User: How does an antibody grip a site where greasy helical side chains lie among acidic ones, without burying charge unpaired? My target is an acyl carrier protein from Betaproteobacteria.

Target: MDILTVIRDFLHDRLEIDPATIQPETTLAELQIDSLMLVELIFECEDKFHVTFERDTPAPKNIGELVVIVEEFIAESKKTEQT

Starting Fv: VH: EVHLVESGGALVKPGGSLKLSCAASGFTFSNYHMSWVRQTPDKRLEWVATIYIGGSSPYYPDSVKGQFTISRDNAKNTLYLQMSSLKSEDTAMYYCSIMSADEPGYWGQGTSVTVSS VL: DVLMTQTPLSLPVSLGDQASISCKSSQSVLTSFFNNLLEWYLQKPGQSPKLLVYKASKLKSGVPDRFSGSGSGTDFTLKISRVEAEDLGTYYCFQILRTPYAFGGGTKLEIK

Here is the predicted structure of the unmutated complex.
């Protein structure tokens, strides 16, 4: 499952944003994504990938940074599951 | 100056329906998620609905799910709450508020709903 | 559901006193981004609630610095360093991390 696709679908469903306008360089500010929406998006990723994100991190400024954060959380969760 | 003005509160009989409105001004309404919060006679506050910027994906606590419908008209800067199958426990002051974790915290003055035989 | 428990229910004070109000949640309200999604509101008689503190410790613009919020995770405190007459009313904490979003039961700050 592609993380960018999950993010695009979520933003389309919740904010009615055209998925084609969402690129790695697109800022969260341009999309008017606030702290509450960012938390909801992380919860959606936890649900879609069946993981729990266990570390704190500075908030991303753009979609590319968000994808990296989600990738790192998923990798950390899978490592914990295997040990 | 942010203004939120609720209207449409009334005395209704159990089983009745009512539609509340909230007129917004002094900010860009279409940029903010919006909520309804009610205060019951015992002064408890209860969140009852939130709607995102675009008017899709509204959400509710189980206590009012299927009974209340939140909606918005961004062209008219207006938030709505459609209430049906009203019960005595729905008696409250209903406030419209801006839903944000990044400060806002503005509420209207409320509109009173009384459900009584 | 996240339960929000405020103590005390009533807090009698003299003007100029320090006041301290506790809010405890049954589950953590701390996000992955270092934010506690916990707010404090003051409702004066006949008025709607007004935001004082957001993200547990940040003051809303225009709120006097005699108010301070602290705590993390499940235990939160609102302090007033010197109570003034305009501070009297009912204080509510509110969590907005997990649905259903939930308020505490309120703490009435009143004159002895």
């Amino acid at each position: 499952m592609d993380i960018l696709t999950v993010i695009r679908d979520f933003l389309h469903d919740r904010l009615e944003i055209d998925p084609a306008t969402i690129q790695p360089e697109t800022t969260l500010a341009e999309l008017q994504i606030d702290s509450l929406m960012l938390v909801e998006l992380i919860f959606e990723c936890e649900d879609k990938f069946h993981v729990t994100f266990e570390r704190d991190t500075p908030a991303p400024k753009n979609i590319g940074e968000l994808v990296v954060i989600v990738e790192e959380f998923i990798a950390e969760s899978k490592k914990t599951e295997q040990t | 100056e942010v203004h939120l003005v609720e209207s449409g509160g009334a005395l209704v009989k159990p089983g009745g329906s009512l539609k509340l409105s909230c007129a917004a001004s002094g900010f860009t309404f279409s940029n903010y998620h919006m909520s309804w919060v009610r205060q019951t006679p015992d002064k408890r506050l209860e969140w009852v609905a939130t709607i995102y910027i675009g008017g899709s994906s509204p959400y509710y606590p189980d206590s009012v799910k299927g009974q209340f419908t939140i909606s918005r008209d961004n062209a008219k800067n207006t938030l709505y709450l459609q209430m049906s199958s009203l019960k005595s426990e729905d008696t409250a002051m209903y406030y419209c508020s801006i839903m944000s974790a990044d400060e806002p915290g503005y509420w209207g003055q409320g509109t009173s709903v009384t459900v009584s035989s | 559901d996240v339960l929000m428990t405020q103590t005390p229910l009533s807090l009698p004070v003299s003007l100029g006193d320090q006041a301290s109000i506790s809010c405890k949640s049954s589950q953590s309200v701390l996000t992955s981004f270092f934010n506690n999604l916990l707010e404090w509101y003051l409702q004066k008689p006949g008025q709607s609630p007004k935001l004082l503190v957001y993200k547990a410790s940040k003051l809303k613009s225009g709120v006097p610095d005699r108010f301070s919020g602290s705590g993390s995770g499940t235990d939160f405190t609102l302090k007033i360093s010197r109570v003034e007459a305009e501070d009297l009313g009912t204080y509510y904490c509110f969590q907005i991390l997990r649905t259903p979003y939930a308020f505490g039961g309120g703490t009435k700050l009143e004159i002895k």

Reply: It has to cover the nonpolar surface while leaving polar groups a partner or access to water. Structures here are computed, as is every verdict on whether binding rises, falls or holds. Residues marked VH or VL are the binder's, numbered sequentially along each chain; the rest are the target's.

User: VH Ser57 rests against Arg14. Should S57R go into affinity maturation?

Reply: Optional; predicted binding is about unchanged, so the starting design stays. The arginine forms a salt bridge with Asp13 but sits near Arg14, so attraction and repulsion may cancel.

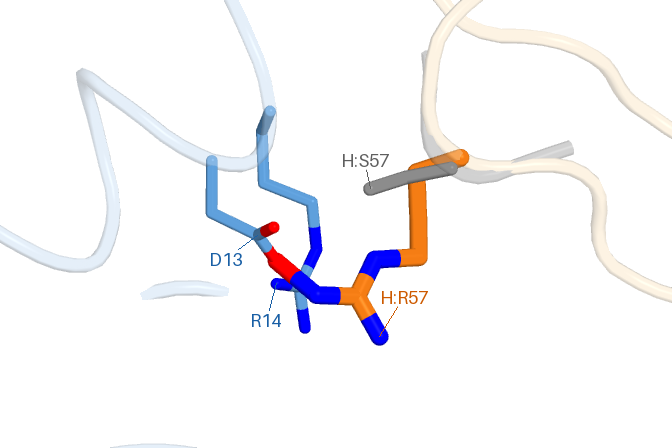
VH S57R beside target Asp13 and Arg14, with the old side chain gray, the new orange and the target blue. The close-ups each come from a single predicted structure, whose polar contacts are dashed; some don't hold up in repeat predictions, and the text doesn't count them.

User: VH Gly54 grazes Glu16, while VH Asp102, near Asp34, hydrogen-bonds to Ser35's side chain and backbone. I claim G54S/D102Y binds better. Agree?

Reply: Disagree; it is predicted to bind far worse. No reliable pose emerges, and the two replacements cannot be separated.

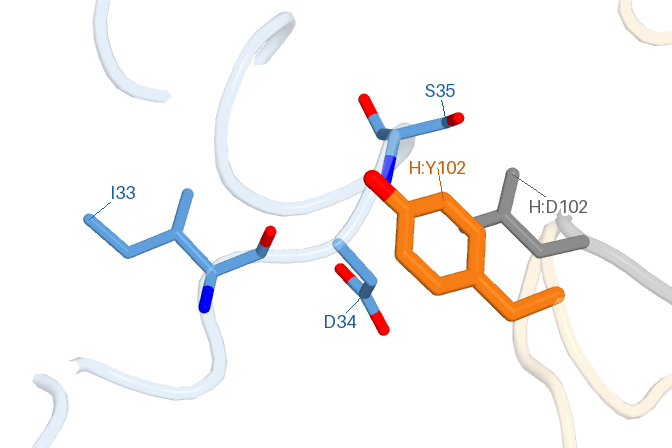
VH D102Y, overlaid on the earlier pose, near target Asp34 and Ser35.

User: Say we combine VH D102Y with VL F34Y, where the phenylalanine touches Asp56, Thr57 and Pro58. Gain, loss or no change?

Reply: A large predicted loss, again without a trustworthy pose. Suspicion falls on the shared D102Y, which removes the aspartate holding Ser35.

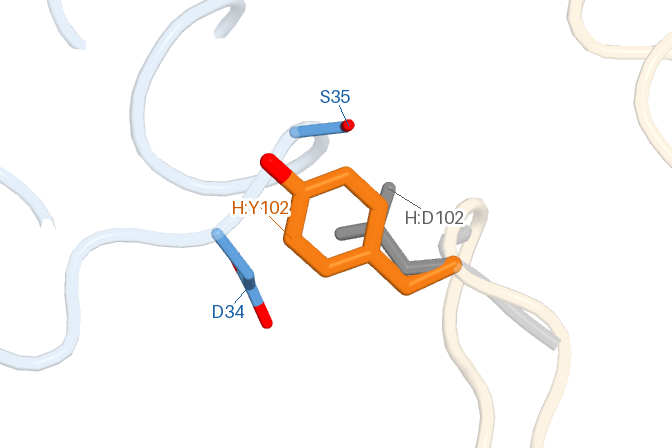
VH D102Y, overlaid on the earlier pose, beside target Asp34 and Ser35.

User: VL Ser32 touches Phe73 and makes a backbone hydrogen bond with Thr57; VL Leu37 hardly reaches Val39. Up, down or flat after S32P/L37F?

Reply: Up, as modelled, making this the best design so far. Proline keeps the backbone bond, though not the Phe73 contact, and phenylalanine lies against Ser35, Leu36 and Val39. The ring may fill a gap and proline may stiffen the loop, but neither is tested alone.

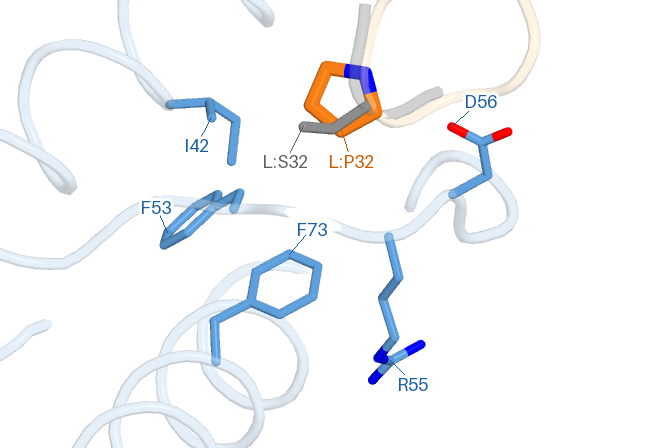
VL S32P near target Arg55, Asp56 and Phe73.

User: VH His33 contacts Met37, and VH Asp102 still holds Ser35. Does H33A/D102Y strengthen, weaken or preserve binding?

Reply: Weakens it greatly, by this estimate, leaving no dependable pose. D102Y has now fared badly with three different partners, suggesting that tyrosine cannot replace the compact hydrogen-bond acceptor here.

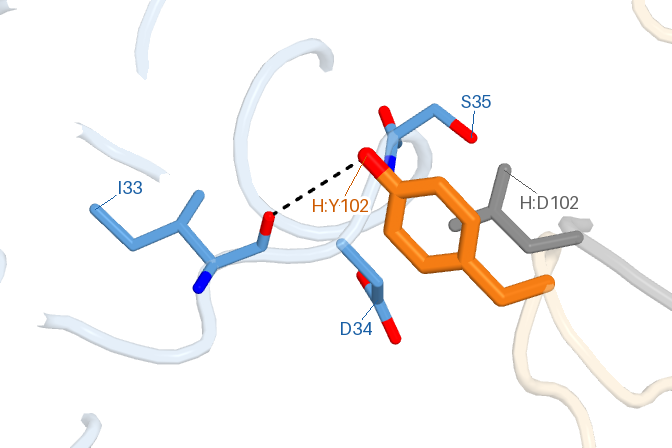
VH D102Y near target Ile33, Asp34 and Ser35.

User: I'm considering ordering VH G54N. The glycine only brushes Arg14 and Glu16. Better or worse?

Reply: Worse; predicted binding drops. Asparagine touches both and hydrogen-bonds to Asp13's backbone, so contacts don't explain the result. Perhaps the loop needs glycine's conformational freedom.

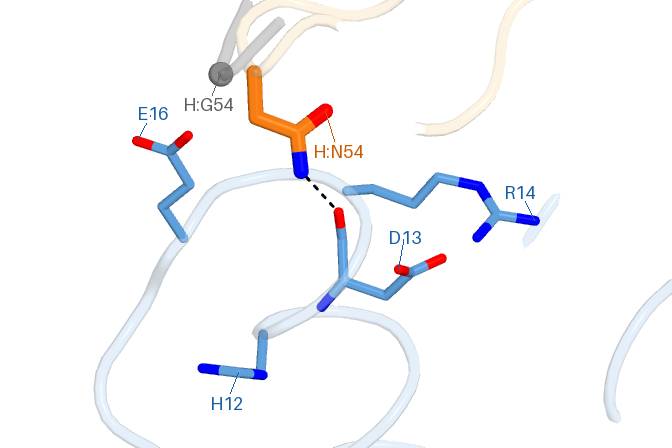
VH G54N near target Asp13, Arg14 and Glu16.

User: VL Phe34 lies along Asp56, Thr57 and Pro58, and VL Leu97 meets Phe43. Should F34H/L97Y go into maturation?

Reply: Yes; it is predicted to boost binding, and both carry forward. Histidine hydrogen-bonds to Asp56 and Thr57's backbone, while tyrosine spans Val39 and Phe43. A polar ring plausibly suits that polar loop, though the pair shares the credit.

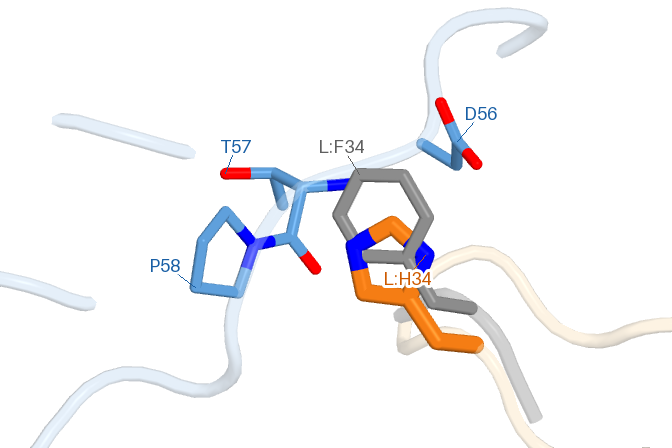
VL F34H beside target Asp56, Thr57 and Pro58.

User: VH His33 touches Met37; VL Phe37 covers Ser35, Leu36 and Val39. My claim is that VH H33I/VL F37L beats the best design so far.

Reply: Disagree; modelled binding is worse. Isoleucine keeps Met37, but leucine scarcely reaches Val39, and VH Tyr52 loses Met37. Thinner packing is a likely cause, though either replacement could be responsible.

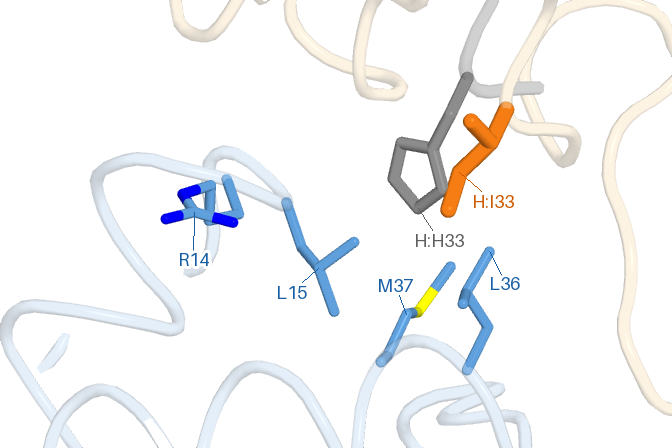
VH H33I near target Leu15, Leu36 and Met37.

User: VH Tyr52 contacts Arg14 and Met37 and hydrogen-bonds to Glu40. Say we engineer Y52F: gain, loss or neither?

Reply: A predicted gain, and the new best design so far. Phenylalanine sits against Met37 and Glu40. VH Tyr59 now hydrogen-bonds to Glu40, while VL Tyr101 lets go of it. Removing the hydroxyl may let the ring settle better while the acid finds another partner.

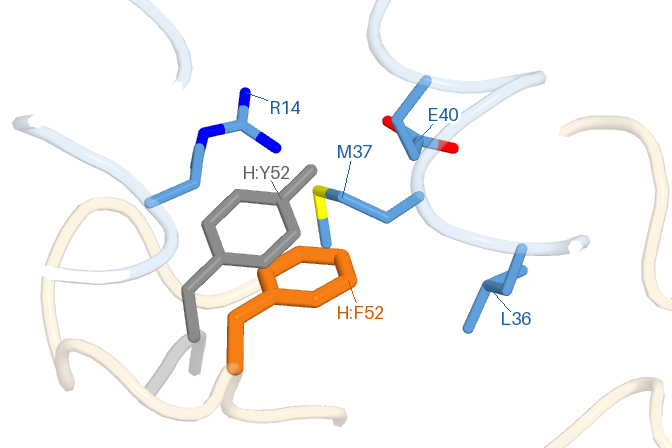
VH Y52F near target Arg14, Met37 and Glu40.

User: Besides that ring on Met37 and Glu40, there is VL Phe33, contacting Leu38, Ile42, Thr57, Ala59 and Pro60. Up, down or flat with VH F52N/VL F33L?

Reply: Sharply down in the prediction. Asparagine trades its packing for a hydrogen bond to Arg14's backbone, leucine retains only Leu38 and Ile42, and VH Gly54 and VH Ser56 lose hydrogen bonds. Shrinking both rings probably uncovers too much nonpolar surface.

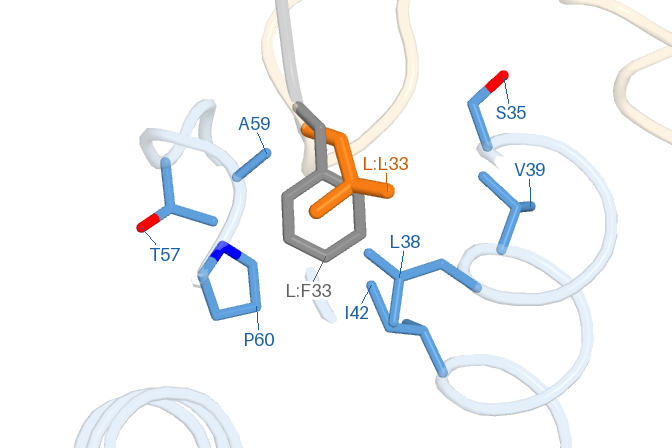
VL F33L among target Leu38, Ile42, Thr57, Ala59 and Pro60.

User: What is your estimate for VH H33Y alone, replacing the histidine on Met37?

Reply: It weakens binding, by this estimate. Tyrosine reaches Leu15, Leu36 and Met37, but VH Phe52 loses Glu40 and VH Ser56 loses a hydrogen bond to Asp13. The larger ring may displace its neighbours.

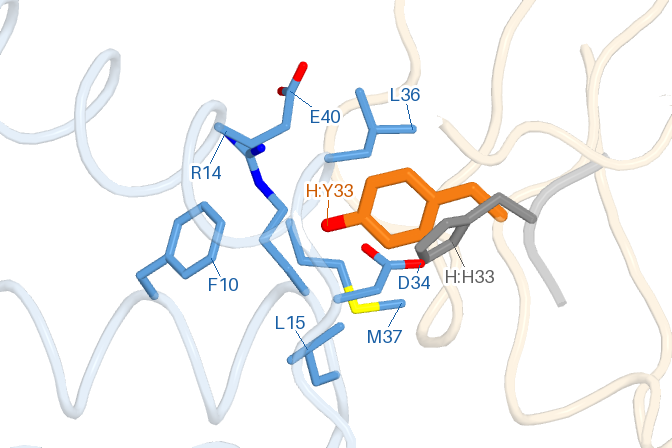
VH H33Y near target Leu15, Leu36 and Met37.

User: VH Ser56 hydrogen-bonds to Asp13, and VL Tyr97 covers Val39 and Phe43. If I order VH S56G/VL Y97L, will it bind better or worse?

Reply: Neither; expected binding is about the same, so it isn't adopted. Glycine gives up the hydrogen bonds and leucine keeps only Phe43, but VH His33 gains a bond to Asp34, perhaps compensating. Neither original side chain looks essential.

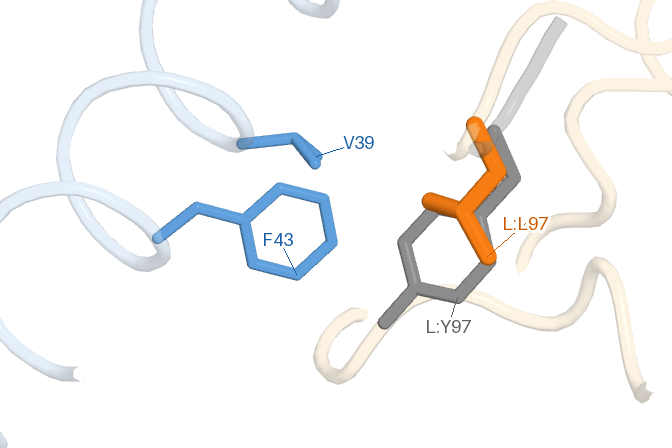
VL Y97L beside target Val39 and Phe43.

User: VH Tyr59 leans on Glu40 and hydrogen-bonds to it. Should Y59E go into maturation with VL Y97W, replacing the tyrosine on Val39 and Phe43?

Reply: No; it is predicted to undermine binding severely. Tryptophan keeps both contacts, but glutamate puts a negative charge beside Glu40. That repulsion is the likelier culprit, apparently outweighing a new salt bridge from VL Arg98 to Glu46.

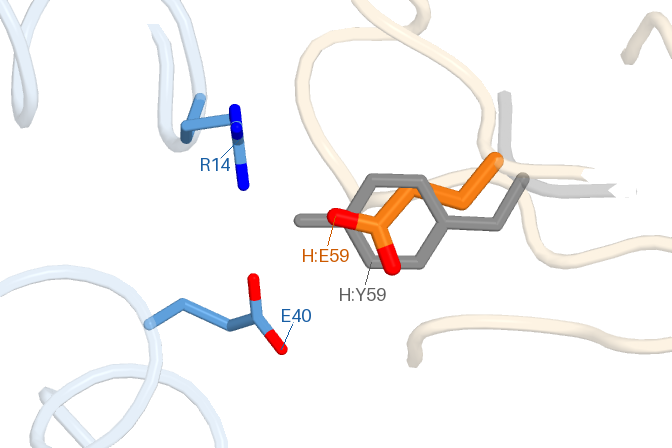
VH Y59E near target Arg14 and Glu40.

User: VH Ser57 now just skims Asp13 and Arg14. I claim S57Y improves binding. Agree?

Reply: Disagree; it is computed to be about equal, so serine stays. Tyrosine lies against both residues, but VH Ser56 loses its hydrogen bonds to Asp13, seemingly an even trade.

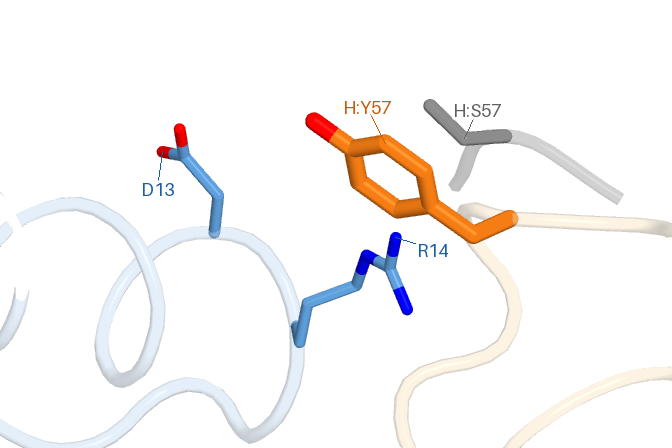
VH S57Y beside target Asp13 and Arg14.

User: VH Gly54 now makes a backbone hydrogen bond with Arg14. Say we try G54N in this setting: gain, loss or no change?

Reply: A predicted loss. Asparagine again bonds to Asp13's backbone and touches Arg14 and Glu16, but the glycine's bond disappears, as does one from VH Ser56 to Asp13. This close backbone approach seems to favor glycine.

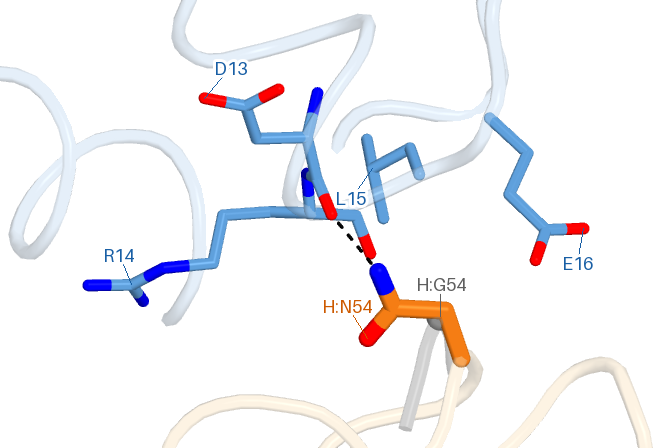
VH G54N near target Asp13, Arg14 and Glu16.

User: VH Phe52 sits on Met37 and Glu40, and VL Pro32 bonds to Thr57 through the backbone. Up, down or flat after VH F52E/VL P32T?

Reply: Far down, as predicted, with no credible pose. Glutamate would replace a ring with an acid near Glu40, a plausible cause, though threonine's share is unknown.

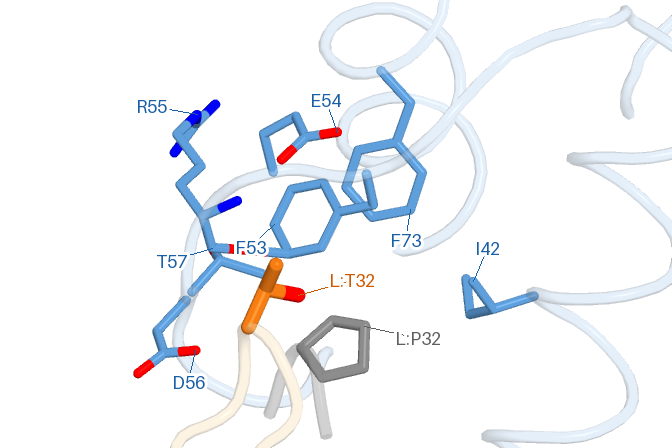
VL P32T, overlaid on the earlier pose, near target Asp56, Thr57 and Phe73.

User: Which design comes out best, and what does this target want?

Reply: The one carrying VH Y52F and VL S32P/F34H/L37F/L97Y, predicted to bind far better than the start, with a confidently modelled interface.

Its sequence: VH: EVHLVESGGALVKPGGSLKLSCAASGFTFSNYHMSWVRQTPDKRLEWVATIFIGGSSPYYPDSVKGQFTISRDNAKNTLYLQMSSLKSEDTAMYYCSIMSADEPGYWGQGTSVTVSS VL: DVLMTQTPLSLPVSLGDQASISCKSSQSVLTPFHNNFLEWYLQKPGQSPKLLVYKASKLKSGVPDRFSGSGSGTDFTLKISRVEAEDLGTYYCFQIYRTPYAFGGGTKLEIK

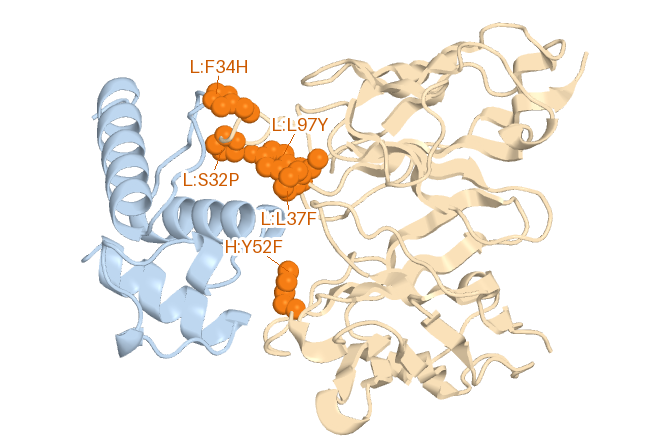
The final complex, with the target pale blue, the binder pale orange and changed side chains as orange spheres.

The predictions favor aromatic cover on the nonpolar surface: VH Phe52 on Met37, VL Phe33 on Leu38 and Ile42, and VL Phe37 on Leu36 and Val39. Around these they favor well-placed polar partners: VH Asp102 for Ser35, VH Tyr59 for Glu40, and VL His34, alongside VL Pro32, for the Asp56–Pro58 loop. Only the preference for phenylalanine among these rests on a lone replacement, VH Y52F.

They also favor keeping VH Gly54 and VH His33, while VH 56, VH 57 and VL 97 look more tolerant. They disfavor acids facing Glu40, tyrosine at VH 102, smaller side chains in place of the central rings, and extra bulk that costs neighbours their hydrogen bonds.